# Changing a minibinder against a Paracoccaceae tail assembly chaperone

Target, a tail assembly chaperone from Paracoccaceae: MQLNDILADAQDQDRGRDFELVDPLTGKPCGITLRIAGPDSATQHRARLALTDELAEMSDHDGRVSAADAEKARLNNLARCVLGWHILEDGKPLPFNHANVLRLLKGGQWVQAQVDAFAADRAAFKGERA

Starting binder: SRLDEILSKFTDEYYRNLFAVVKMVVRAAERNPGSIYLIMNVVSLSKLYLSVVKEKEDPENAEQKKLMIDALKEIIEEFERKLQ

Backbone model:
């Protein structure tokens, strides 16, 4: 293994992989597809740095962060892993932006759990190259 | 793995798809044991799926329904202990 192999893998993970959410009521893909950056991507690296900064800014003088602020920082971090999507609202494509990604994530813990798990799965970002 | 063995026992698309999601979320938590949020995701998703599956009338797949319920209960118990 050479340095250029490591750097190429990180760039590939930054292009992301498509992930389709599964509807818990039907067990089927629900038609919402997210493009998610991989664990070793520059995107996730920047998200981790931003999370650290946000938690520090939200801390009181005792170093404590409220539950509401911690949740906000966690959802922001998860949203930063999403690079794009295909999703409808009222039959129309929903624009891709940070606020709308947060709306989706707040829509249900089953959304958060699936996105969080996929964004952490290094194996999912290696299969396409093989 | 144990999760792959359980997944392989599902022939019905509904149970197979649901357990594939469970496997993905569990693997994320197992590979990142320092992340309390990934562990909490296992518990919350597994409880949601347990509730949905218990209420599903599916007499044609009673064995698979029972297998799913038993697996979810074991996963919940295991990961709740990790939160203590």
């Amino acid at each position: 293994m050479q340095l250029n192999d490591i750097l190429a893998d990180a760039q590939d993970q930054d292009r992301g992989r498509d992930f389709e959410l599964v509807d818990p009521l039907t067990g089927k893909p629900c038609g919402i597809t997210l493009r998610i950056a991989g664990p070793d991507s520059a995107t996730q690296h920047r998200a981790r740095l931003a999370l650290t900064d946000e938690l520090a800014e939200m801390s009181d003088h005792d170093g404590r962060v409220s539950a509401a602020d911690a949740e906000k920082a966690r959802l922001n971090n998860l949203a930063r892993c999403v690079l794009g999507w295909h999703i409808l609202e009222d039959g129309k494509p929903l624009p891709f932006n940070h606020a709308n990604v947060l709306r989706l994530l707040k829509g249900g813990q089953w959304v958060q759990a699936q996105v969080d798990a996929f964004a952490a799965d290094r194996a999912a970002f290696k299969g396409e190259r093989a | 793995s144990r999760l792959d063995e359980i997944l392989s026992k599902f022939t019905d698309e509904y149970y197979r798809n649901l357990f594939a999601v469970v496997k993905m979320v569990v693997r994320a938590a197992e590979r990142n044991p320092g992340s309390i949020y990934l562990i909490m995701n296992v518990v919350s998703l597994s409880k949601l799926y347990l509730s949905v599956v218990k209420e599903k009338e599916d007499p044609e797949n009673a064995e698979q329904k029972k297998l799913m319920i038993d697996a979810l209960k074991e996963i919940i118990e295991e990961f709740e202990r990790k939160l203590q």

All structures and binding outcomes here are predictions, with no experimental measurements behind them.

## The target's loop and helical face

The binder's Tyr14 rests on the target's Thr26 and Gly27, and its Asn17 hydrogen-bonds to the Gly27 backbone. If you change tyrosine 14 to leucine and asparagine 17 to histidine, what do you expect for binding?

Result: A large predicted decline. His17 keeps the hydrogen bond, but Leu14 reaches only Thr26. The aromatic ring may cover this loop better, though either change could be responsible.

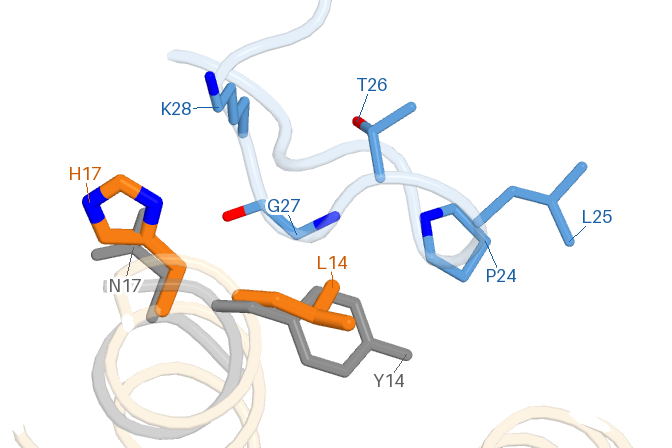
Tyrosine 14 to leucine and asparagine 17 to histidine beside target Thr26 and Gly27, with old side chains gray, new ones orange and target residues blue. Throughout, dashed lines are the polar contacts of just the one model drawn; the text goes by what most predictions agree on, which may be fewer bonds.

The binder's Arg27 has no steady target contact, while its Asn41 touches the target's Ala113 and hydrogen-bonds to Asp116. Does changing arginine 27 to isoleucine and asparagine 41 to glutamate hurt predicted binding?

Result: Yes, predicted binding suffers. Ile27 also makes no steady contact. Glu41 forms a salt bridge with the target's Arg74 but sits close to the negative Asp116, and repulsion may outweigh the gain.

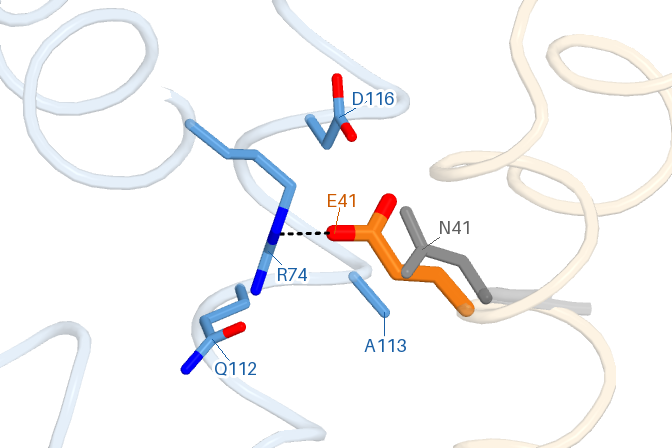
Asparagine 41 to glutamate, with target Arg74, Ala113 and Asp116.

The binder's Arg31 forms a salt bridge with the target's Asp121, and its Tyr49 lies against the target's Pro24. After changing arginine 31 to glutamine and tyrosine 49 to phenylalanine, does predicted binding go down?

Result: No, it is predicted to go up, and this mutant becomes the best design so far. Gln31 hydrogen-bonds to Asp121 and the target's Arg122 backbone, while Phe49 stays on Pro24. The binder's Tyr14 and Asn32 gain hydrogen bonds to the backbone of target Pro24 and Ala120, respectively. These bonds may explain the shared gain.

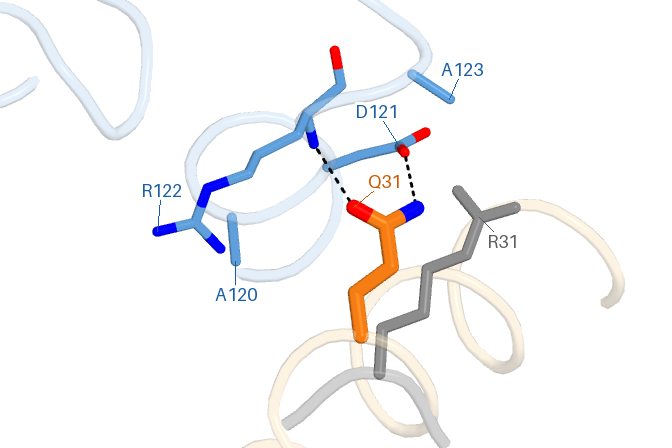
Arginine 31 to glutamine, with target Asp121 and Arg122.

The binder's Ser44 only grazes the target's Gln109, and its Phe49 covers Pro24. Does changing serine 44 to threonine and phenylalanine 49 to tyrosine enhance predicted binding?

Result: No, it greatly reduces predicted binding. Thr44 settles against Gln109 and Tyr49 still touches Pro24, so the contacts do not explain the loss.

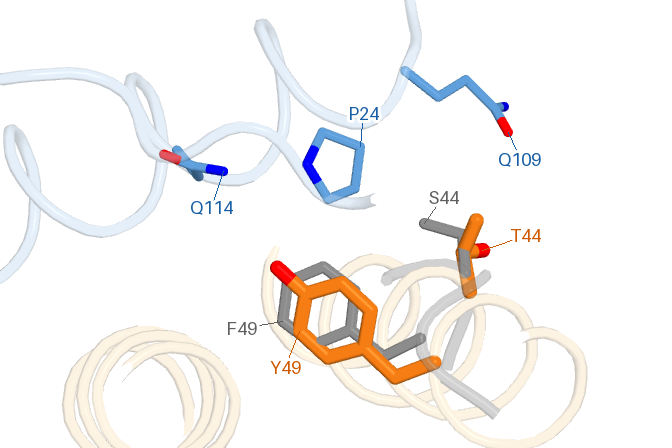
Serine 44 to threonine and phenylalanine 49 to tyrosine, with target Pro24 and Gln109.

The binder's Val21 meets the target's Val22 and Gln114, and its Val25 meets Ala117. Does changing valine 21 to isoleucine and valine 25 to glutamine weaken predicted binding?

Result: Yes, the predicted loss is large. Ile21 keeps the same partners, and Gln25 touches Ala117 and hydrogen-bonds to the target's Ala113 backbone. However, the binder's Leu48 loses the target's Trp110. The larger side chains may push the surfaces apart.

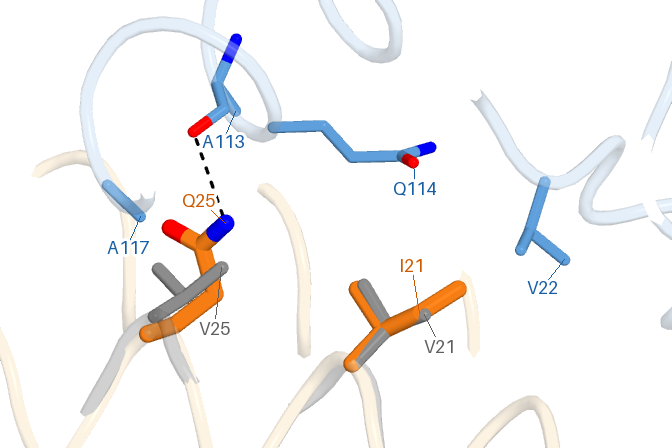
Valine 21 to isoleucine and valine 25 to glutamine, with target Val22, Ala113, Gln114 and Ala117.

The binder's Asn41 hydrogen-bonds to the target's Asp116, and its Leu45 sits on Trp110 and Ala113. What would you anticipate from changing asparagine 41 to arginine and leucine 45 to phenylalanine?

Result: A steep decline in predicted binding. Arg41 forms a salt bridge with Asp116 and hydrogen-bonds to the target's Gln109 and Gln112, while Phe45 adds contact with Gln114. The binder's Leu38 loses Asp116. Despite the attractive new contacts, one or both residues may be too bulky.

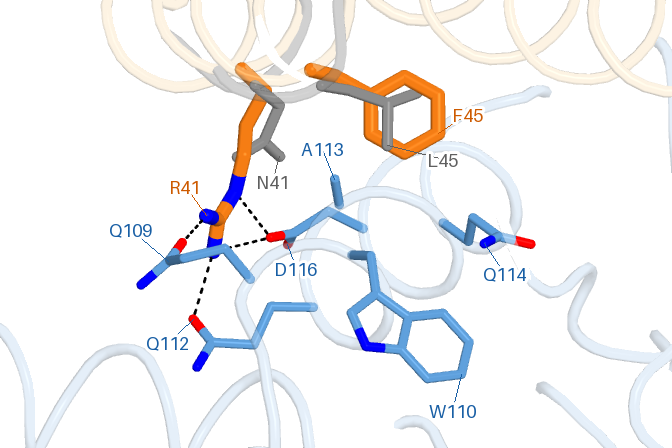
Asparagine 41 to arginine and leucine 45 to phenylalanine, with target Gln109, Trp110, Gln112 and Asp116.

In the best design so far, the binder's Arg27 forms a salt bridge with the target's Asp121, and its Ser44 grazes Gln109. Does changing arginine 27 to glutamine and serine 44 to glutamine hurt predicted binding?

Result: No, predicted binding is essentially unchanged, and neither change is kept. Gln44 rests on Gln109, but Gln27 has no steady partner, and the binder's Gln31 and Asn32 lose their hydrogen bonds to the target. Gains and losses may cancel.

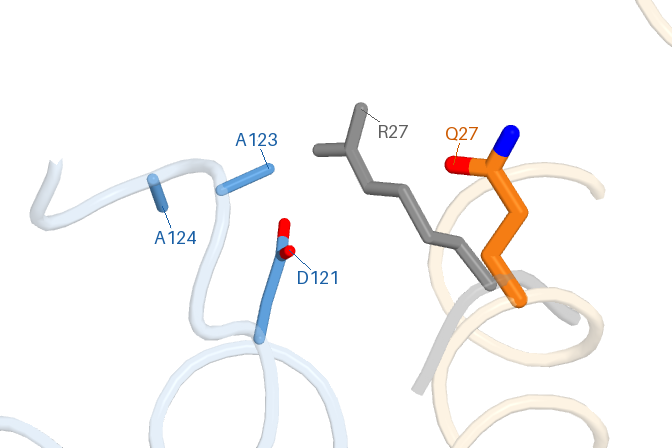
Arginine 27 to glutamine, with target Asp121 and Ala123.

## Around the target's Trp110, Asp116 and Asp121

The binder's Leu48 lies on the target's Trp110, with its Ser44 just brushing Gln109. After changing serine 44 to threonine and leucine 48 to isoleucine, does predicted binding fall?

Result: No, predicted binding rises, and both changes join the best design so far. Thr44 contacts Gln109, and Ile48 spans Gln109 and Trp110, suggesting a closer fit. Since Thr44 is acceptable here, its earlier partner Tyr49 becomes the likelier cause of that mutant's decline.

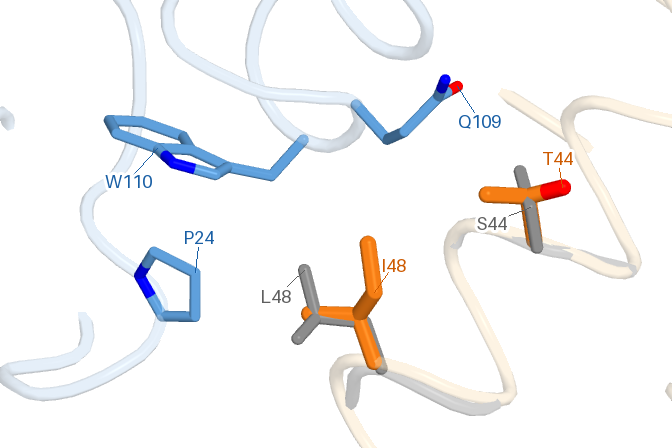
Serine 44 to threonine and leucine 48 to isoleucine, with target Gln109 and Trp110.

The binder's Ile48 now covers the target's Gln109 and Trp110. Does changing isoleucine 48 to glutamate enhance predicted binding?

Result: No, it sharply reduces predicted binding. Glu48 makes only glancing contacts, the binder's Leu45 loses Trp110, and its Val52 loses the target's Pro24. A carboxylate is costly to shield from water and probably disrupts this hydrophobic patch.

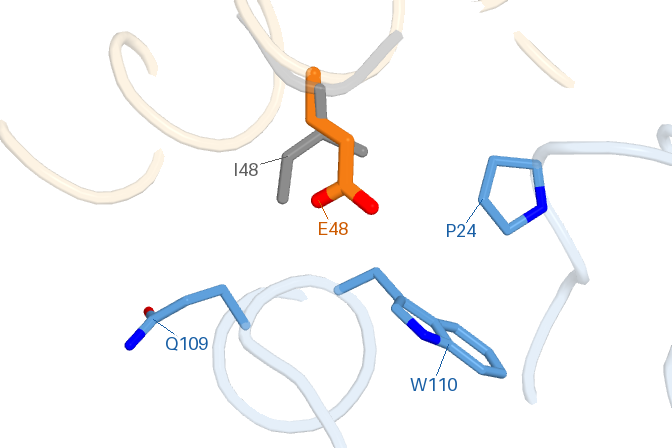
Isoleucine 48 to glutamate, with target Pro24, Gln109 and Trp110.

The binder's Tyr14 hydrogen-bonds to the target's Pro24 backbone and covers Thr26 and Gly27, while its Arg27 pairs with Asp121 and touches Ala123. Does changing tyrosine 14 to phenylalanine and arginine 27 to leucine weaken predicted binding?

Result: Yes, predicted binding weakens. Phe14 stays on the loop but has no hydroxyl for the hydrogen bond. Leu27 makes no steady contact, and the binder's Gln31 and Asn32 again lose their hydrogen bonds. Similar losses accompanied Gln27 without a net penalty, so the missing hydroxyl may contribute.

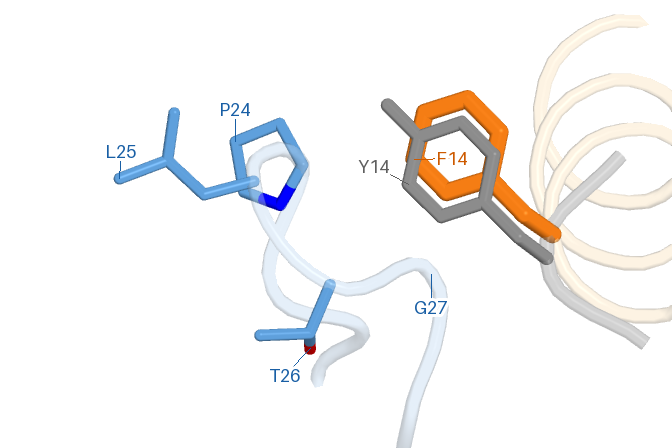
Tyrosine 14 to phenylalanine, with target Pro24, Thr26 and Gly27.

The binder's Leu38 rests on the target's Asp116 and Ala120. If you change leucine 38 to glutamine, what do you expect for binding?

Result: A predicted improvement, making this the best design so far. Gln38 keeps Ala120 and hydrogen-bonds to Asp116, likely giving that carboxylate a better neighbor than leucine. The binder's Asn41 also packs against Asp116, and its Ala28 and Gln31 against the target's Asp121.

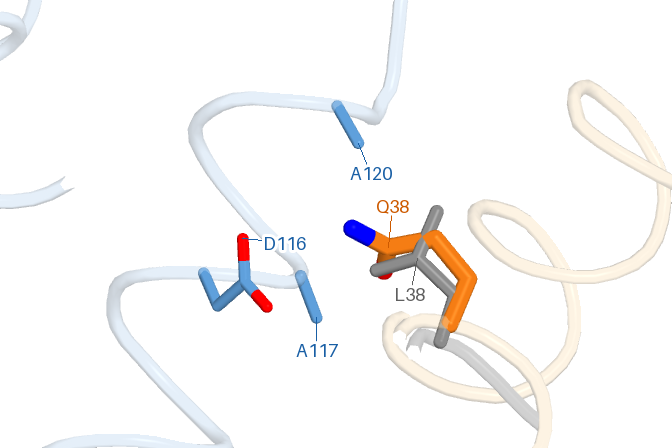
Leucine 38 to glutamine, with target Asp116 and Ala120.

The binder's Leu18 touches the target's Pro24 and Gly27, and its Ile48 covers Gln109 and Trp110. Does changing leucine 18 to phenylalanine and isoleucine 48 to alanine hurt predicted binding?

Result: Yes, predicted binding suffers badly. Phe18 keeps the same partners, but Ala48 is too short for steady contact. The binder's Tyr14 loses its hydrogen bond, and its Thr44 leaves Gln109. Both a gap near Trp110 and crowding at the loop are plausible causes.

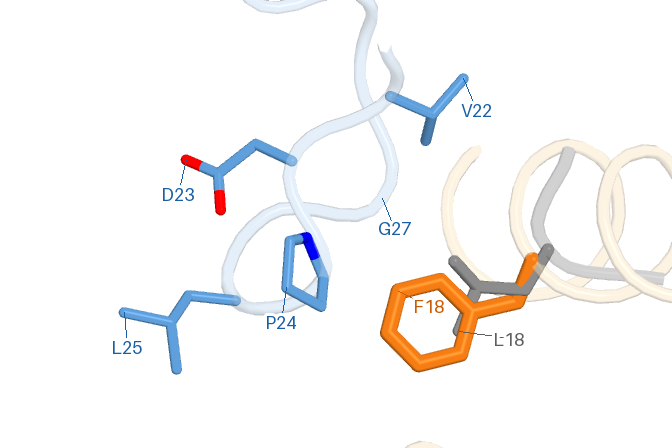
Leucine 18 to phenylalanine, with target Pro24 and Gly27.

The binder's Asn61 is in a loop with no steady target contact, while its Ile48 meets the target's Gln109 and Trp110. After changing isoleucine 48 to leucine and asparagine 61 to histidine, does predicted binding go down?

Result: Yes, it is predicted to drop. His61 makes no steady contact either. Leu48 keeps its partners and adds the target's Pro24, but the binder's Asn41 trades Asp116 for a hydrogen bond to the target's Ala113 backbone. Isoleucine's shape may seat the helix better, although His61 cannot be ruled out.

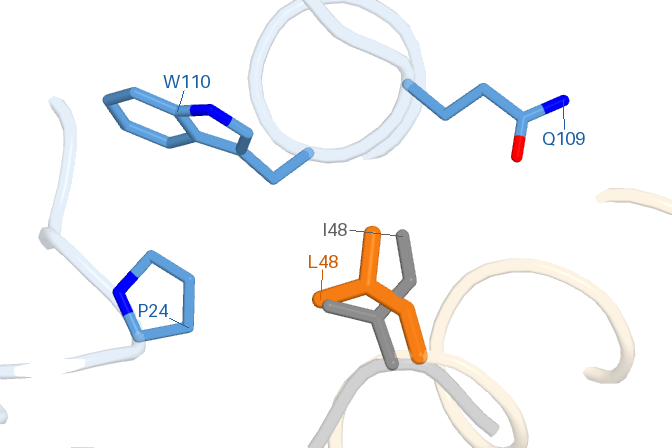
Isoleucine 48 to leucine, with target Pro24, Gln109 and Trp110.

## The target's Ala117 to Ala123 stretch and the Pro24 loop

The binder's Gln31 hydrogen-bonds to the target's Asp121 and Arg122 backbone, and its Val52 touches Pro24 and Leu25. Does changing glutamine 31 to tryptophan and valine 52 to isoleucine enhance predicted binding?

Result: No, it reduces predicted binding. Ile52 keeps the same partners, while Trp31 merely leans on Arg122. Losing the amide's hydrogen bonds is the likelier cause.

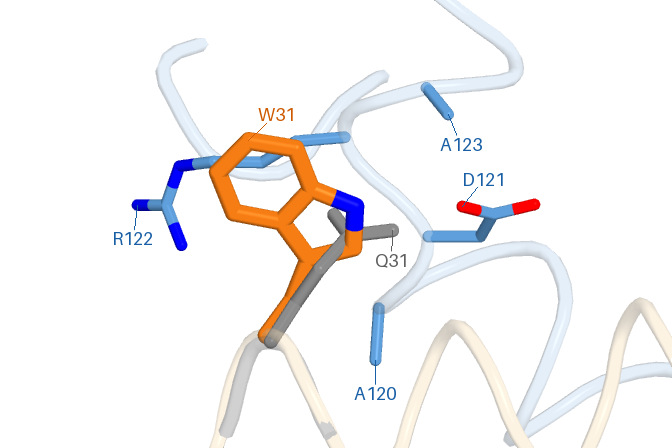
Glutamine 31 to tryptophan, with target Asp121 and Arg122.

The binder's Arg27 engages the target's Asp121 and Ala123, and its Ile48 engages Gln109 and Trp110. Does changing arginine 27 to glutamine and isoleucine 48 to glycine weaken predicted binding?

Result: Yes, the predicted weakening is severe. Neither new residue holds a target contact, and the binder's Asn41 loses Asp116. Gln27 was tolerated in an earlier mutant, so suspicion falls on glycine, which removes the hydrophobic side chain and tends to destabilize helices.

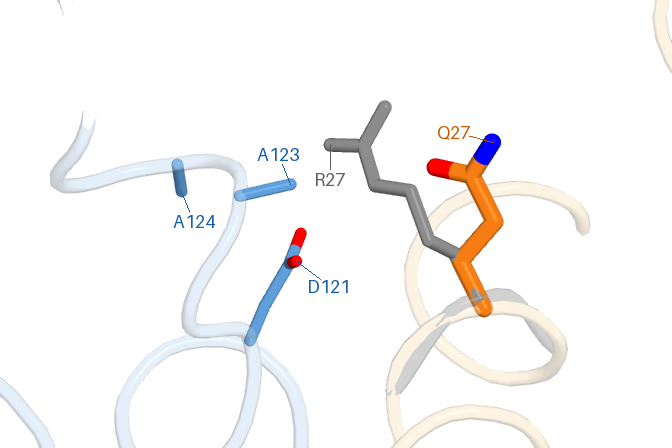
Arginine 27 to glutamine, with target Asp121 and Ala123.

The binder's Ala28 sits against the target's Ala117, Ala120 and Asp121. What would you anticipate from changing alanine 28 to isoleucine?

Result: A large predicted decline. Ile28 touches the same residues, but the binder's Arg27 loses its packing against the target and its Gln31 loses the hydrogen bond to Asp121. The space seems too tight for isoleucine.

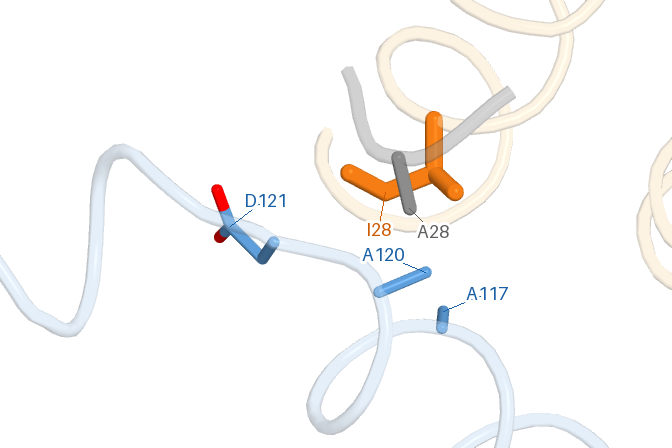
Alanine 28 to isoleucine, with target Ala117, Ala120 and Asp121.

The binder's Glu13 just brushes the target's Lys28, and its Leu18 rests on Pro24 and Gly27. Does changing glutamate 13 to lysine and leucine 18 to phenylalanine hurt predicted binding?

Result: Yes, predicted binding falls steeply. Lys13 has no steady contact, and Phe18 adds the target's Val22. As in the earlier Phe18 mutant, the binder's Tyr14 loses its hydrogen bond and its Thr44 leaves the target's Gln109. This repetition suggests that the ring shifts the fit, though a positive charge near Lys28 may also cost something.

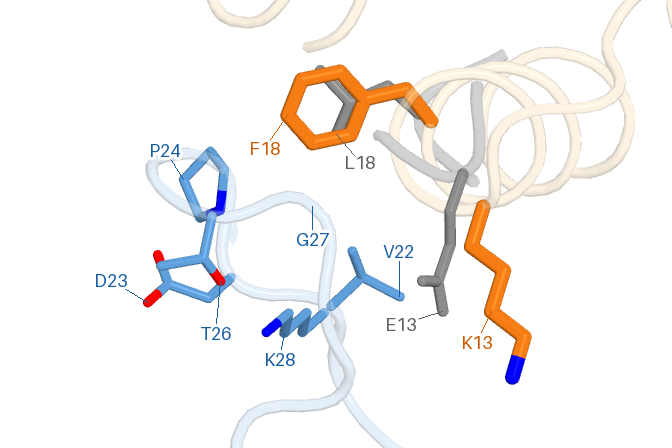
Glutamate 13 to lysine and leucine 18 to phenylalanine, with target Val22, Pro24, Gly27 and Lys28.

The binder's loop residue Asn32 hydrogen-bonds to the target's Ala120 backbone. After changing asparagine 32 to phenylalanine, does predicted binding go down?

Result: Yes, it is predicted to go far down. Phe32 lies against Ala120 and the target's Arg122 but cannot make that hydrogen bond, and the binder's Gln31 packs less closely with Asp121. A small polar residue probably suits both this backbone site and the binder's loop better.

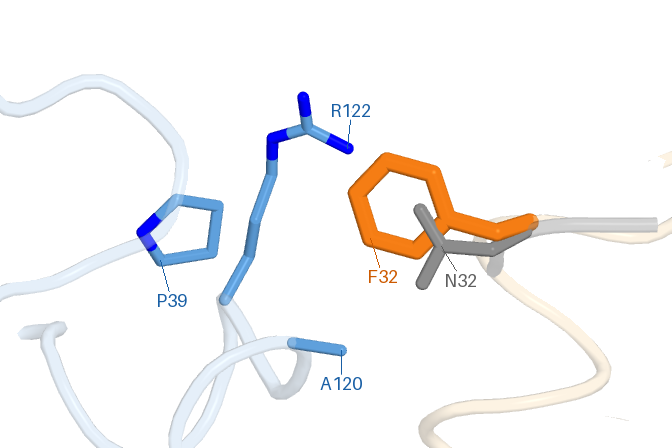
Asparagine 32 to phenylalanine, with target Ala120 and Arg122.

## What this target wants from a binder

The best design overall carries arginine 31 to glutamine, leucine 38 to glutamine, serine 44 to threonine, leucine 48 to isoleucine and tyrosine 49 to phenylalanine. It is predicted to bind far better than the starting binder, and its modelled interface is confident.

Final binder: SRLDEILSKFTDEYYRNLFAVVKMVVRAAEQNPGSIYQIMNVVTLSKIFLSVVKEKEDPENAEQKKLMIDALKEIIEEFERKLQ

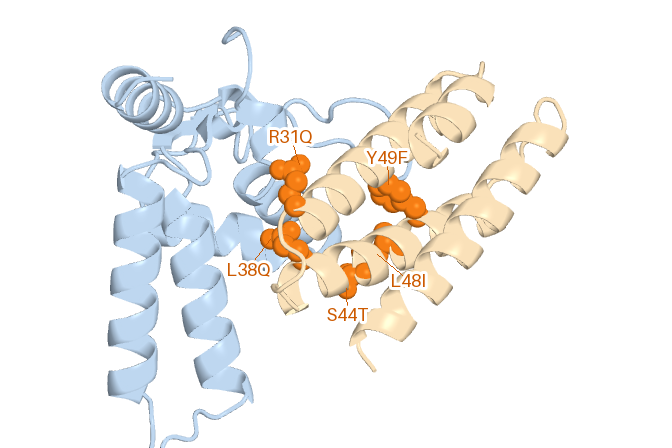
The final complex, with the target pale blue, the binder pale orange and side chains that differ from the start as orange spheres.

The predictions favor closely fitted hydrophobic residues over the target's Trp110, Pro24 and Leu25: the binder's Leu45, Ile48, Phe49 and Val52, with Thr44 beside the target's Gln109. Along the target's Pro24 to Gly27 loop, they favor the binder's Tyr14, with both ring and hydroxyl, and Leu18. Facing the target's Val22 and Ala117, they favor the compact Val21, Val25 and Ala28. Many of these preferences come from paired changes, so individual contributions remain uncertain.

Around the target's Asp116 and Ala120 to Arg122, the predictions favor neutral amides that can hydrogen-bond: the binder's Gln31, Asn32, Gln38 and Asn41. The binder's Arg27 adds a salt bridge but appears less essential.

The predictions argue against a negative charge or a tiny residue at binder position 48, extra bulk at 18 or 28, aromatic rings at 31 or 32, and charged replacements at 41. They favor side chains that fit without displacing their neighbors, even over those that offer a new salt bridge.